# A nanobody against the strand edge and helical face of a DUF1149 protein

This site on a DUF1149 family protein from Levilactobacillus poses a mixed chemical problem. A strand offers backbone hydrogen bonds, while the neighbouring helix and loops set greasy side chains among glutamates. A binder has to cover the hydrophobic surface without stranding those charges away from water.

Target sequence: MIKNIVSINLRSVNMDDIQAAFNKYSKENGLGSTPTEIQVKLATSVRGNGVSKKNANRLSFFVNLDMSFGTHNEAEPDDILGTIKTMYEIRVLVDDYSEDLNKKGNIEKLVPHEELLNIVEPYFRELIASLIDRTELSLATIPYHFWENQ

Starting nanobody: QVQLVESGGGLVQAGDSLRLSCAASGRTSSNQVDGWFRQALGKEREFVAVISKFLGFTYYTDSVKGRFTISRDNAKNTVYLQMNSLKPEDTAVYYCARNNSDTMILSPRESAYDYWGQGTQVTVSS

Structure prediction before any mutation:
């Protein structure tokens, strides 16, 4: 059980060259073409660590959210236009003190994945919206409006 | 396995509202994505709207933006399509669909969805 969230830190952001992907698409599908049917995929993972040997109730969770943008072609596998890979660190205090947290290597199981994803969700939403607005993806039809459903 | 059952269709006048429901049973995950598609007589099935469980991403085809709203009730494992200001052009069989893979896939393409309902008829008269 999470007692307190101490901090939420963006540890890394890696973004592919979206312009290069759009240039390739335009050459293959006609000059001036942009993708009209963008498919969005999101892969998530969580890993946990203890932060302090003396305070076993202090944990760190690393949440990876990797978003991919692609076209869907009936004749071929999905083409990837680009990927935005992010990693957040959530530092928390938990109620239960246990040496078993580190010994079992199961810190990730102490807090449901969905709870950790929900904690980072508003930060990830803002980051992705900002990044997309600065790229050629903002000109394509993207099948998501996550900031409108909160 | 996932089973989807649509309800709420019927005959209405232009300008009326209808709310479609898609009751689901079976496995759920944070990666699930639910969509609505429709097929008018003599036409190919077309995308209407999609919603993801995680982040609540939504997307609508242009012809329904501002009139239709997709939503979900996680406690009931049910997805809704609120259809306002209905037009005769909205007449179709409406299908709900679900993708419940290891990766969240938000797509307007039929091929991205593994599970489909049987459909519910919506008829809008002038």
């Amino acid at each position: 059980m999470i007692k307190n969230i101490v901090s939420i830190n963006l540890r890394s952001v890696n973004m592919d060259d979206i312009q290069a992907a759009f240039n390739k698409y335009s050459k293959e599908n006609g000059l001036g073409s942009t993708p009209t049917e963008i498919q969005v995929k999101l892969a998530t993972s969580v890993r946990g660590n203890g932060v302090s040997k003396k305070n076993a109730n202090r944990l760190s969770f690393f949440v990876n959210l990797d978003m991919s943008f692609g076209t869907h072609n009936e004749a071929e596998p999905d083409d990837i236009l680009g990927t935005i890979k992010t990693m957040y660190e959530i530092r928390v205090l938990v109620d239960d003190y246990s040496e078993d947290l580190n010994k079992k290597g199961n810190i990730e199981k102490l807090v449901p994945h969905e709870e950790l994803l929900n904690i980072v969700e508003p930060y990830f939403r803002e980051l992705i919206a900002s990044l997309i607005d600065r790229t050629e993806l903002s000109l394509a039809t993207i099948p998501y409006h996550f900031w409108e459903n909160q | 396995q996932v089973q989807l059952v649509e309800s709420g269709g019927g005959l209405v006048q232009a300008g009326d509202s209808l709310r479609l429901s898609c009751a689901a049973s079976g496995r759920t995950s944070s990666n699930q994505v639910d969509g609505w598609f429709r097929q008018a007589l003599g036409k190919e099935r077309e995308f209407v709207a999609v919603i993801s469980k995680f982040l609540g991403f939504t997307y609508y085809t242009d012809s329904v933006k501002g009139r239709f709203t997709i939503s979900r009730d996680n406690a009931k494992n049910t997805v809704y399509l609120q259809m306002n200001s209905l037009k005769p052009e909205d007449t179709a069989v409406y299908y709900c669909a679900r993708n419940n893979s290891d990766t969240m896939i938000l797509s307007p393409r039929e091929s991205a969805y593994d599970y489909w309902g049987q459909g519910t008829q919506v008829t809008v008269s002038s």

Residues are numbered sequentially along each chain, with no antibody numbering scheme. Every structure and binding outcome here was predicted by computer, and none was measured.

In the starting model, the binder's CDR3 ran along the target strand at Val40 and Leu42, while CDR2 lay between the target helix around Glu121 and the loop around Phe146. A script chose the mutations, and each mutant was built on and compared with the working design, the best one up to that point.

## The CDR2 patch and the CDR3 strand

The first mutant combined S30G, F57V and Y59R. Ser30 had grazed target Leu117, Phe57 had rested against target Met67, Tyr144 and Phe146, and Tyr59 had covered target Thr141 and Pro143. With these in place, the binder was predicted to bind far worse. It could not be placed reliably, so there were no new contacts to read. Removing both rings may have stripped too much hydrophobic surface from CDR2.

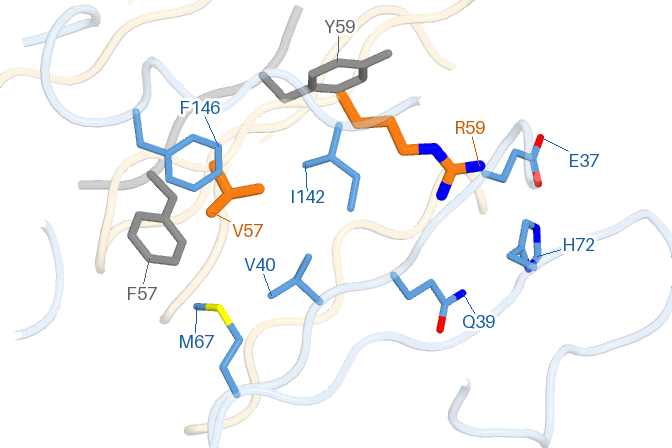
Y59R and F57V near target Glu37, Met67 and Phe146, with old side chains gray, new ones orange and target residues blue. Throughout, dashed lines are the polar contacts of just the one model drawn; only those that persist from model to model count as bonds in the text.

L55N and I105D replaced a leucine lying on target Glu121 and Phe124 and an isoleucine lying across target Gln39 and Lys41. This mutant gripped far worse in the prediction and had no dependable pose. Both new side chains are costly to take out of water, which probably suited neither packing site.

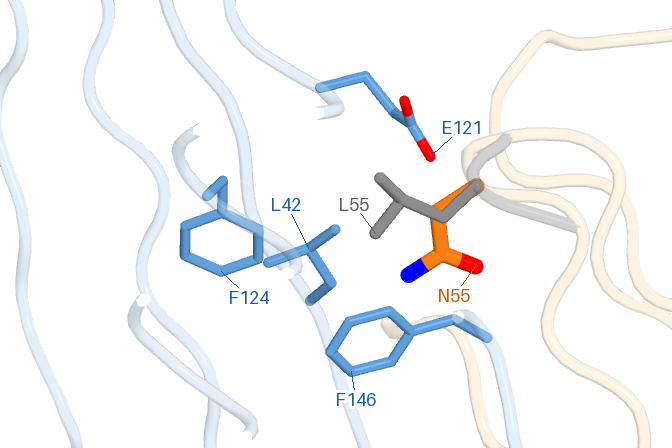
L55N, overlaid on the earlier pose, beside target Leu42, Glu121 and Phe124.

T103D and R109Y both altered CDR3. Thr103 had touched target Lys41 through Ala43, while Arg109 had formed salt bridges with target Glu37 and Glu74 and leaned on His72. The pair appeared to impair modelled binding severely, leaving the pose uncertain. Removing a positive charge and adding a negative one would plausibly be unwelcome on this acidic surface.

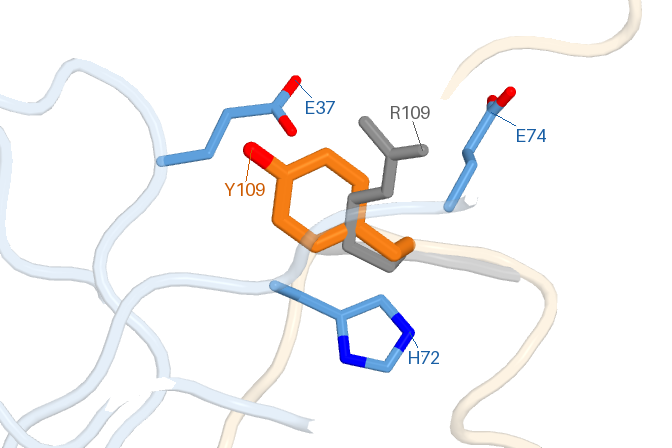
R109Y, overlaid on the earlier pose, with target Glu37, His72 and Glu74.

M104Q came with R109N, changing the same arginine and a methionine that met target Leu42 through both packing and a backbone hydrogen bond. With these in place, predicted binding was far worse, and no clear complex emerged. Glutamine can still make the backbone bond, so the likelier losses were methionine's greasy contact or arginine's charge.

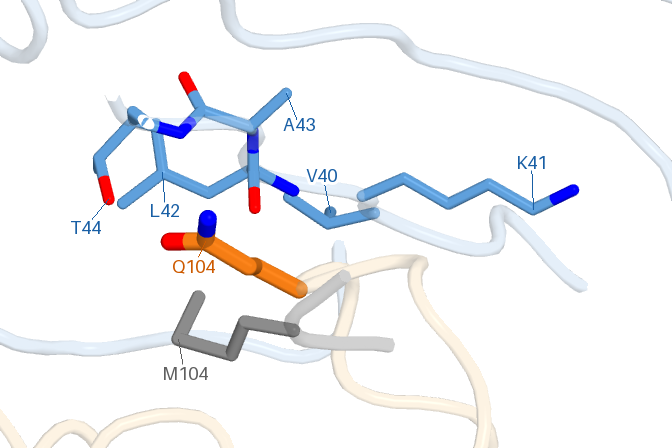
M104Q, overlaid on the earlier pose, along target Val40 to Thr44.

T58G, Y59W and I105W were tried together. Thr58 had only brushed the target loop around His145, Tyr59 had sat on target Thr141 and Pro143, and Ile105 on target Gln39 and Lys41. The computed grip was worse, though the drop was smaller than the preceding ones. Without a trustworthy pose, a glycine loosening CDR2 could not be distinguished from either tryptophan crowding the interface.

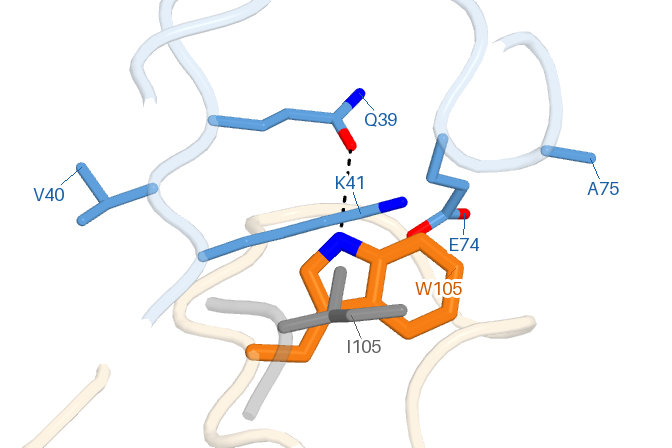
I105W near target Gln39, Lys41 and Glu74.

F57S and R109N exchanged the ring against target Met67 and Phe146 and the charge between target Glu37 and Glu74. They appeared to impair predicted binding greatly, and the binder found no settled position. Small, neutral polar groups presumably replaced neither interaction. The starting sequence remained the working design.

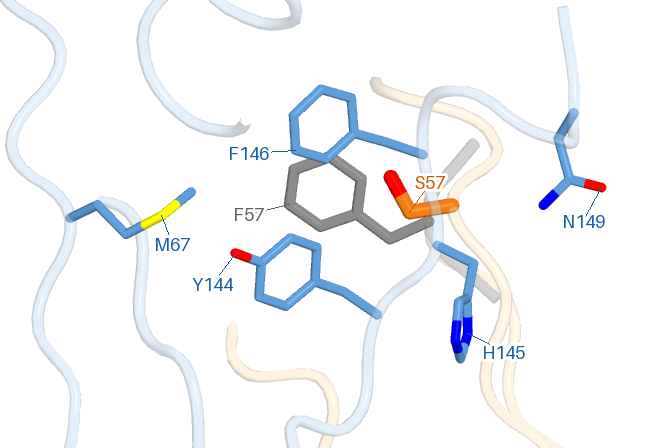
F57S, overlaid on the earlier pose, with target Met67, Tyr144 and Phe146.

## The helix face and its flanking loops

L55V and Y59W shortened the side chain on target Glu121 and Phe124 and enlarged the ring on target Thr141 and Pro143. With both in place, the binder was predicted to bind better, and it became the working design. Val55 kept the helix contacts, added target Arg125 and made a backbone hydrogen bond to Glu121, while Trp59 lay against Pro143. Elsewhere, binder Phe54 reached target Phe124, binder Phe57 reached target Ile128, and binder Ser111 hydrogen-bonded to target Glu74. An indole is a good partner for proline, and valine may have let CDR2 settle closer, but their contributions could not be separated. Tryptophan at 59 was evidently tolerable, which shifted suspicion for the earlier loss toward T58G or I105W.

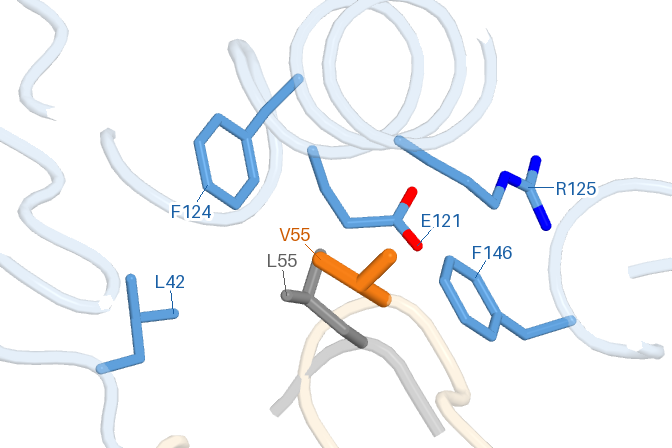
L55V among target Glu121, Phe124 and Arg125.

S29G and T58N involved marginal contacts, Ser29 with target Glu114 and Thr58 with the target loop from Pro143 onward. This mutant gripped far worse in the model, with no reliable placement. Such faint contacts do not explain the loss, although the binder's own loop conformations may have been disturbed.

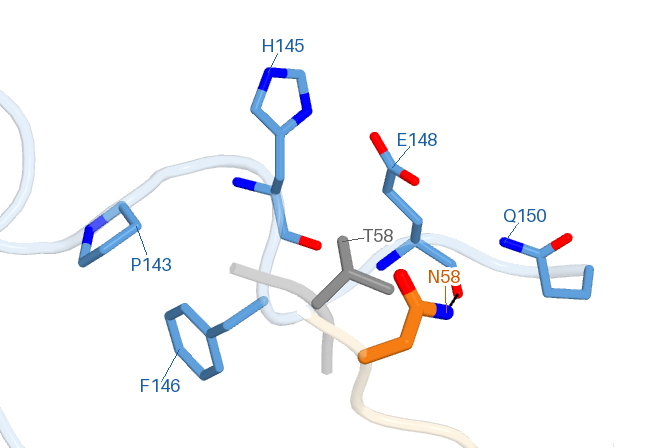
T58N beside target Pro143, His145 and Phe146.

G56N, R109Y and S111F each changed a polar contact: the backbone hydrogen bond from Gly56 to target Gln150, the salt bridge from Arg109 to target Glu37, and the hydrogen bond from Ser111 to target Glu74. Together they appeared to impair computed binding heavily, and the pose was unresolved. Aromatic rings were probably poor substitutes opposite the carboxylates, though the glycine change may also have contributed.

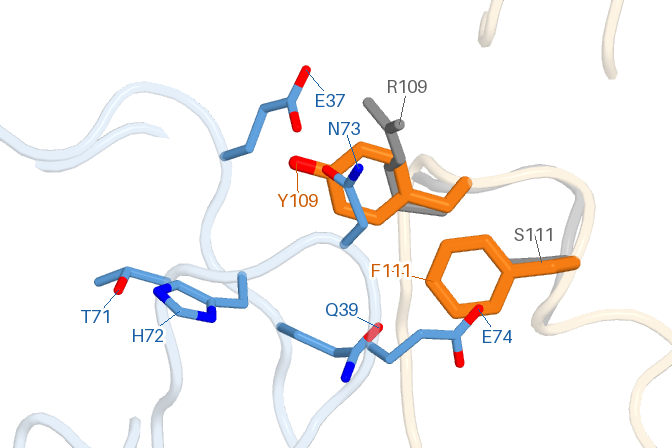
R109Y and S111F, overlaid on the earlier pose, facing target Glu37, His72 and Glu74.

V55N and P108I replaced the valine on target Glu121, Phe124 and Arg125 and the proline against target Glu37. With these in place, the binder was expected to bind far worse and had no convincing pose. Asparagine at 55 had again accompanied a large loss, suggesting that this position needs a nonpolar group despite its charged neighbours. Losing the proline could also have slackened CDR3.

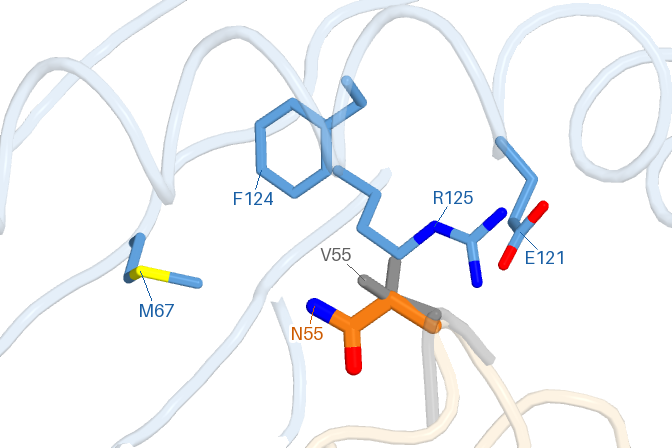
V55N, overlaid on the earlier pose, against target Glu121, Phe124 and Arg125.

S29L, F57L and R109M came next. Ser29 had skimmed target Glu114, Phe57 had nestled against target Met67, Ile128 and Phe146, and Arg109 had paired with target Glu37. The predicted grip was far worse, and no contacts could be trusted. Methionine offers much of arginine's length without its charge, making the lost salt bridge a reasonable suspect, though it was not isolated.

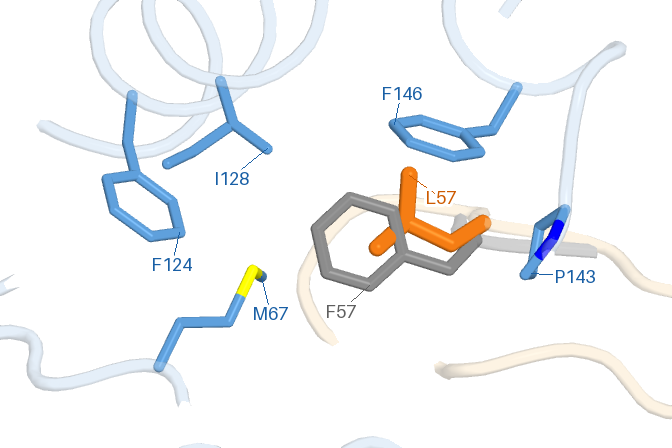
F57L, overlaid on the earlier pose, near target Met67, Ile128 and Phe146.

G56F and F57E changed the glycine bonded to target Gln150 and the adjacent ring in that same hydrophobic patch. They appeared to weaken modelled binding greatly, leaving no credible arrangement. A carboxylate against methionine, isoleucine and phenylalanine would lose water without gaining a partner, and a ring at 56 might have strained the turn.

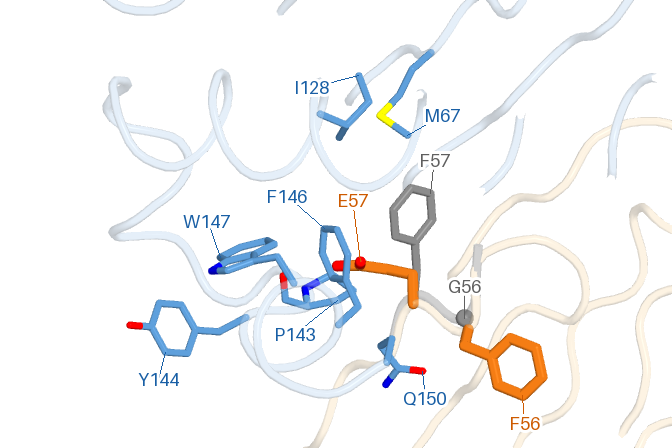
F57E and G56F, overlaid on the earlier pose, with target Met67, Phe146 and Gln150.

N31D and W59S altered an asparagine with no persistent target contact and the tryptophan on target Pro143. With both in place, predicted binding was far worse and the pose indeterminate. Serine would cover little of the proline, and aspartate added negative charge near an acidic target, so either could have been responsible.

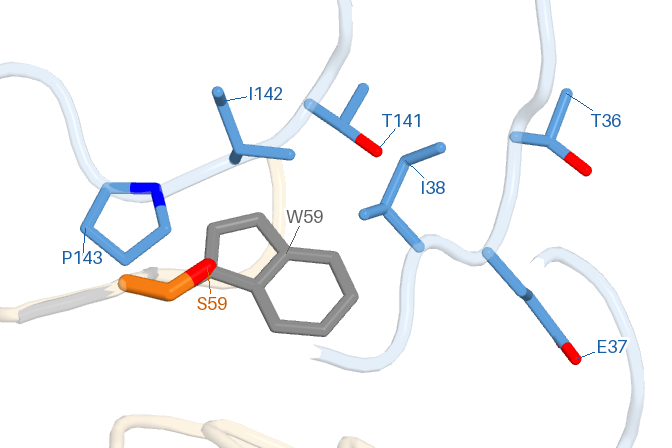
W59S, overlaid on the earlier pose, near target Glu37, Ile38 and Pro143.

## The CDR1 rim and the CDR2 tip

S30Y, F57Y and T58Y put tyrosines where Ser30 had touched target Glu114, Phe57 had met target Met67, Ile128 and Phe146, and Thr58 had skirted the target loop. This binder gripped far worse in the prediction and could not be positioned with confidence. The combined bulk may have been excessive, or the hydroxyl at 57 may have lacked a partner.

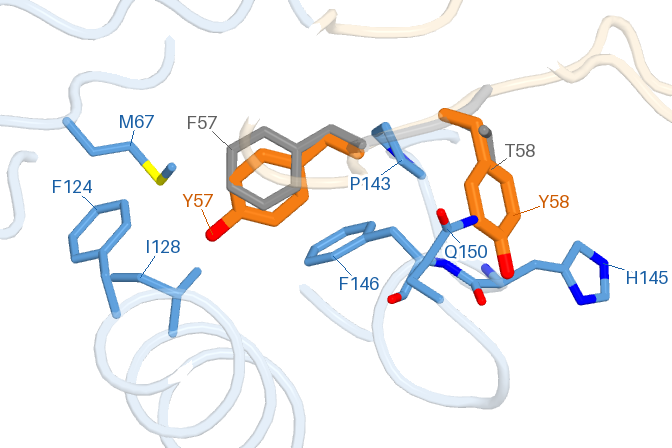
F57Y and T58Y, overlaid on the earlier pose, with target Met67, Ile128 and His145.

N31L and V55L changed the unengaged Asn31 and restored leucine where valine had lain on target Glu121, Phe124 and Arg125. The pair appeared to improve predicted binding and was carried forward. Leu31 now touched target Thr44, and Leu55 covered the same helix residues, although the contacts from binder Phe54 to target Phe124 and from binder Ser111 to target Glu74 disappeared. New packing by CDR1 was a plausible source of the gain. The working design now differed from the start only by N31L and Y59W, so valine at 55 was not needed for an improvement.

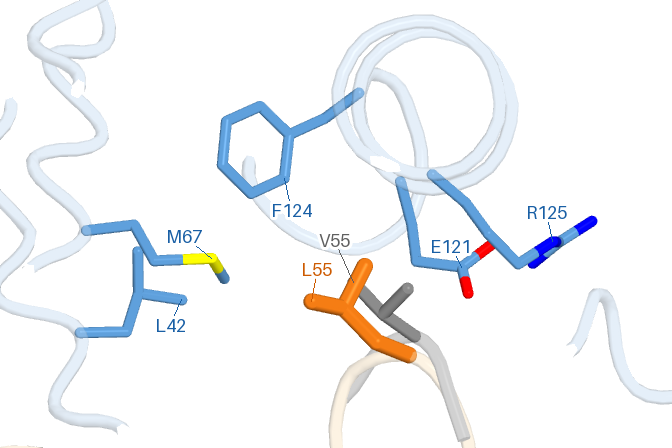
V55L beside target Glu121, Phe124 and Arg125.

S30A, F57L and L106V each trimmed a side chain. Ser30 had lain against target Glu114, Phe57 now against target Met67 and Tyr144, and Leu106 had paired its backbone with that of target Val40. With these in place, the binder was predicted to bind better, and all three entered the working design. Ala30 and Val106 preserved their predecessors' contacts, Leu57 moved onto target Phe146, and binder Lys53 gained a salt bridge to target Glu114. Smaller side chains may have allowed the binder to reseat. Position 57 evidently did not require a ring, so the earlier loss involving F57L more likely reflected its companions or that earlier background.

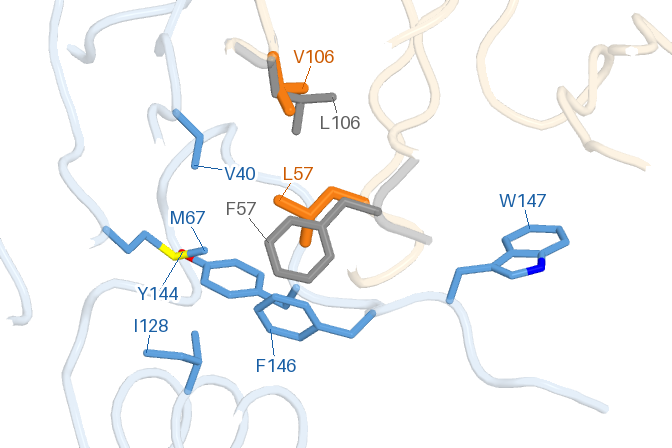
F57L and L106V with target Val40, Met67 and Phe146.

L55V was then paired with G56R. Leu55 had contacted target Glu121, Phe124 and Arg125, with a backbone hydrogen bond to Glu121, while Gly56 had just reached target His145 and Trp147. The computed grip was about the same, and the working design was unchanged. Val55 kept the hydrogen bond but stopped packing against Glu121, and binder Leu57 picked up target Val40. Arg56 formed a salt bridge with target Glu148 but sat near target Arg125, so attraction and repulsion may have cancelled.

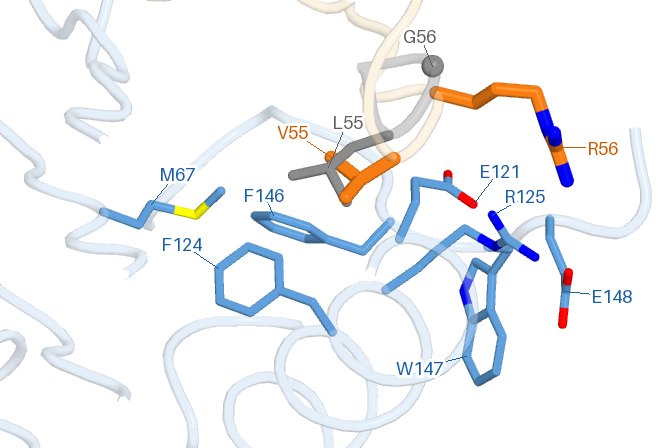
L55V and G56R near target Glu121, Arg125 and Glu148.

L55F and L57I replaced the leucines on the target helix and on target Phe146, respectively. They appeared to impair predicted binding and were not kept. Phe55 retained the helix packing, spread onto target Met67, Ile128 and Phe146, and made its backbone hydrogen bond to Arg125 instead of Glu121. Ile57 stayed on Phe146. These broader contacts do not explain the decline, though strain from the larger ring or the branched isoleucine is possible.

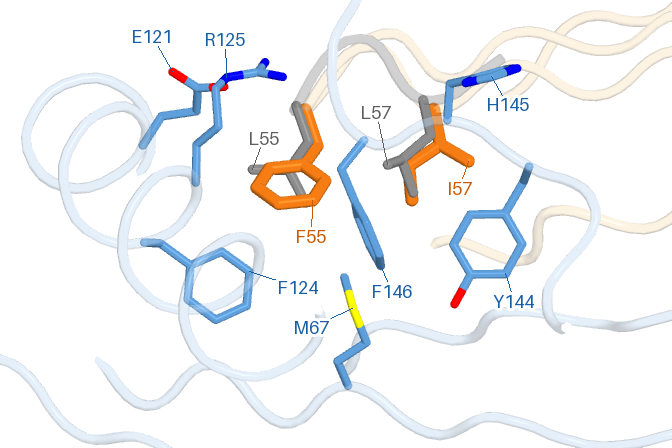
L55F and L57I among target Met67, Phe124, Arg125 and Phe146.

## The whole interface

The best design carried S30A, N31L, F57L, Y59W and L106V. It was predicted to bind far better than the start, with a confidently modelled interface.

Final sequence: QVQLVESGGGLVQAGDSLRLSCAASGRTSALQVDGWFRQALGKEREFVAVISKFLGLTWYTDSVKGRFTISRDNAKNTVYLQMNSLKPEDTAVYYCARNNSDTMIVSPRESAYDYWGQGTQVTVSS

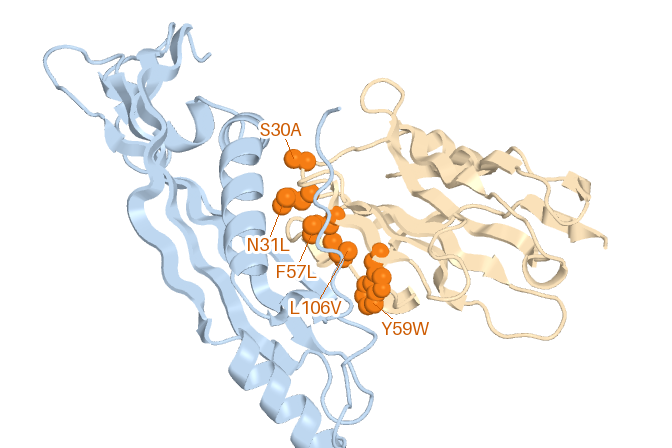
The final complex, with the target pale blue, the binder pale orange and side chains that differ from the start as orange spheres.

Along the strand, the predictions favor a CDR3 whose backbone at 104 and 106 pairs with target Leu42 and Val40. The best design kept hydrophobic side chains at 104 to 106, with leucine and valine both accepted at 106, and its Ser107 hydrogen-bonded to target Gln39. Beyond these, the predictions favor binder Pro108 and a positive Arg109 facing target Glu37 and Glu74. Every mutant lacking that arginine fared far worse, although each carried other mutations too.

On the helix and adjoining loop, they favor a nonpolar CDR2: Phe54 against target Leu42 and Leu117, leucine or valine at 55 against target Phe124, leucine or phenylalanine at 57 near target Phe146, and a large aromatic at 59 over target Pro143. At the rim, the favored combination is a small residue at 30, leucine at 31, and Lys53 opposite target Glu114.

The predictions argue against polar replacements at these packing positions, added acidic residues and wholesale increases in bulk. They also suggest care with binder Ser29 and Thr58, which scarcely met the target but were changed only in mutants that lost ground.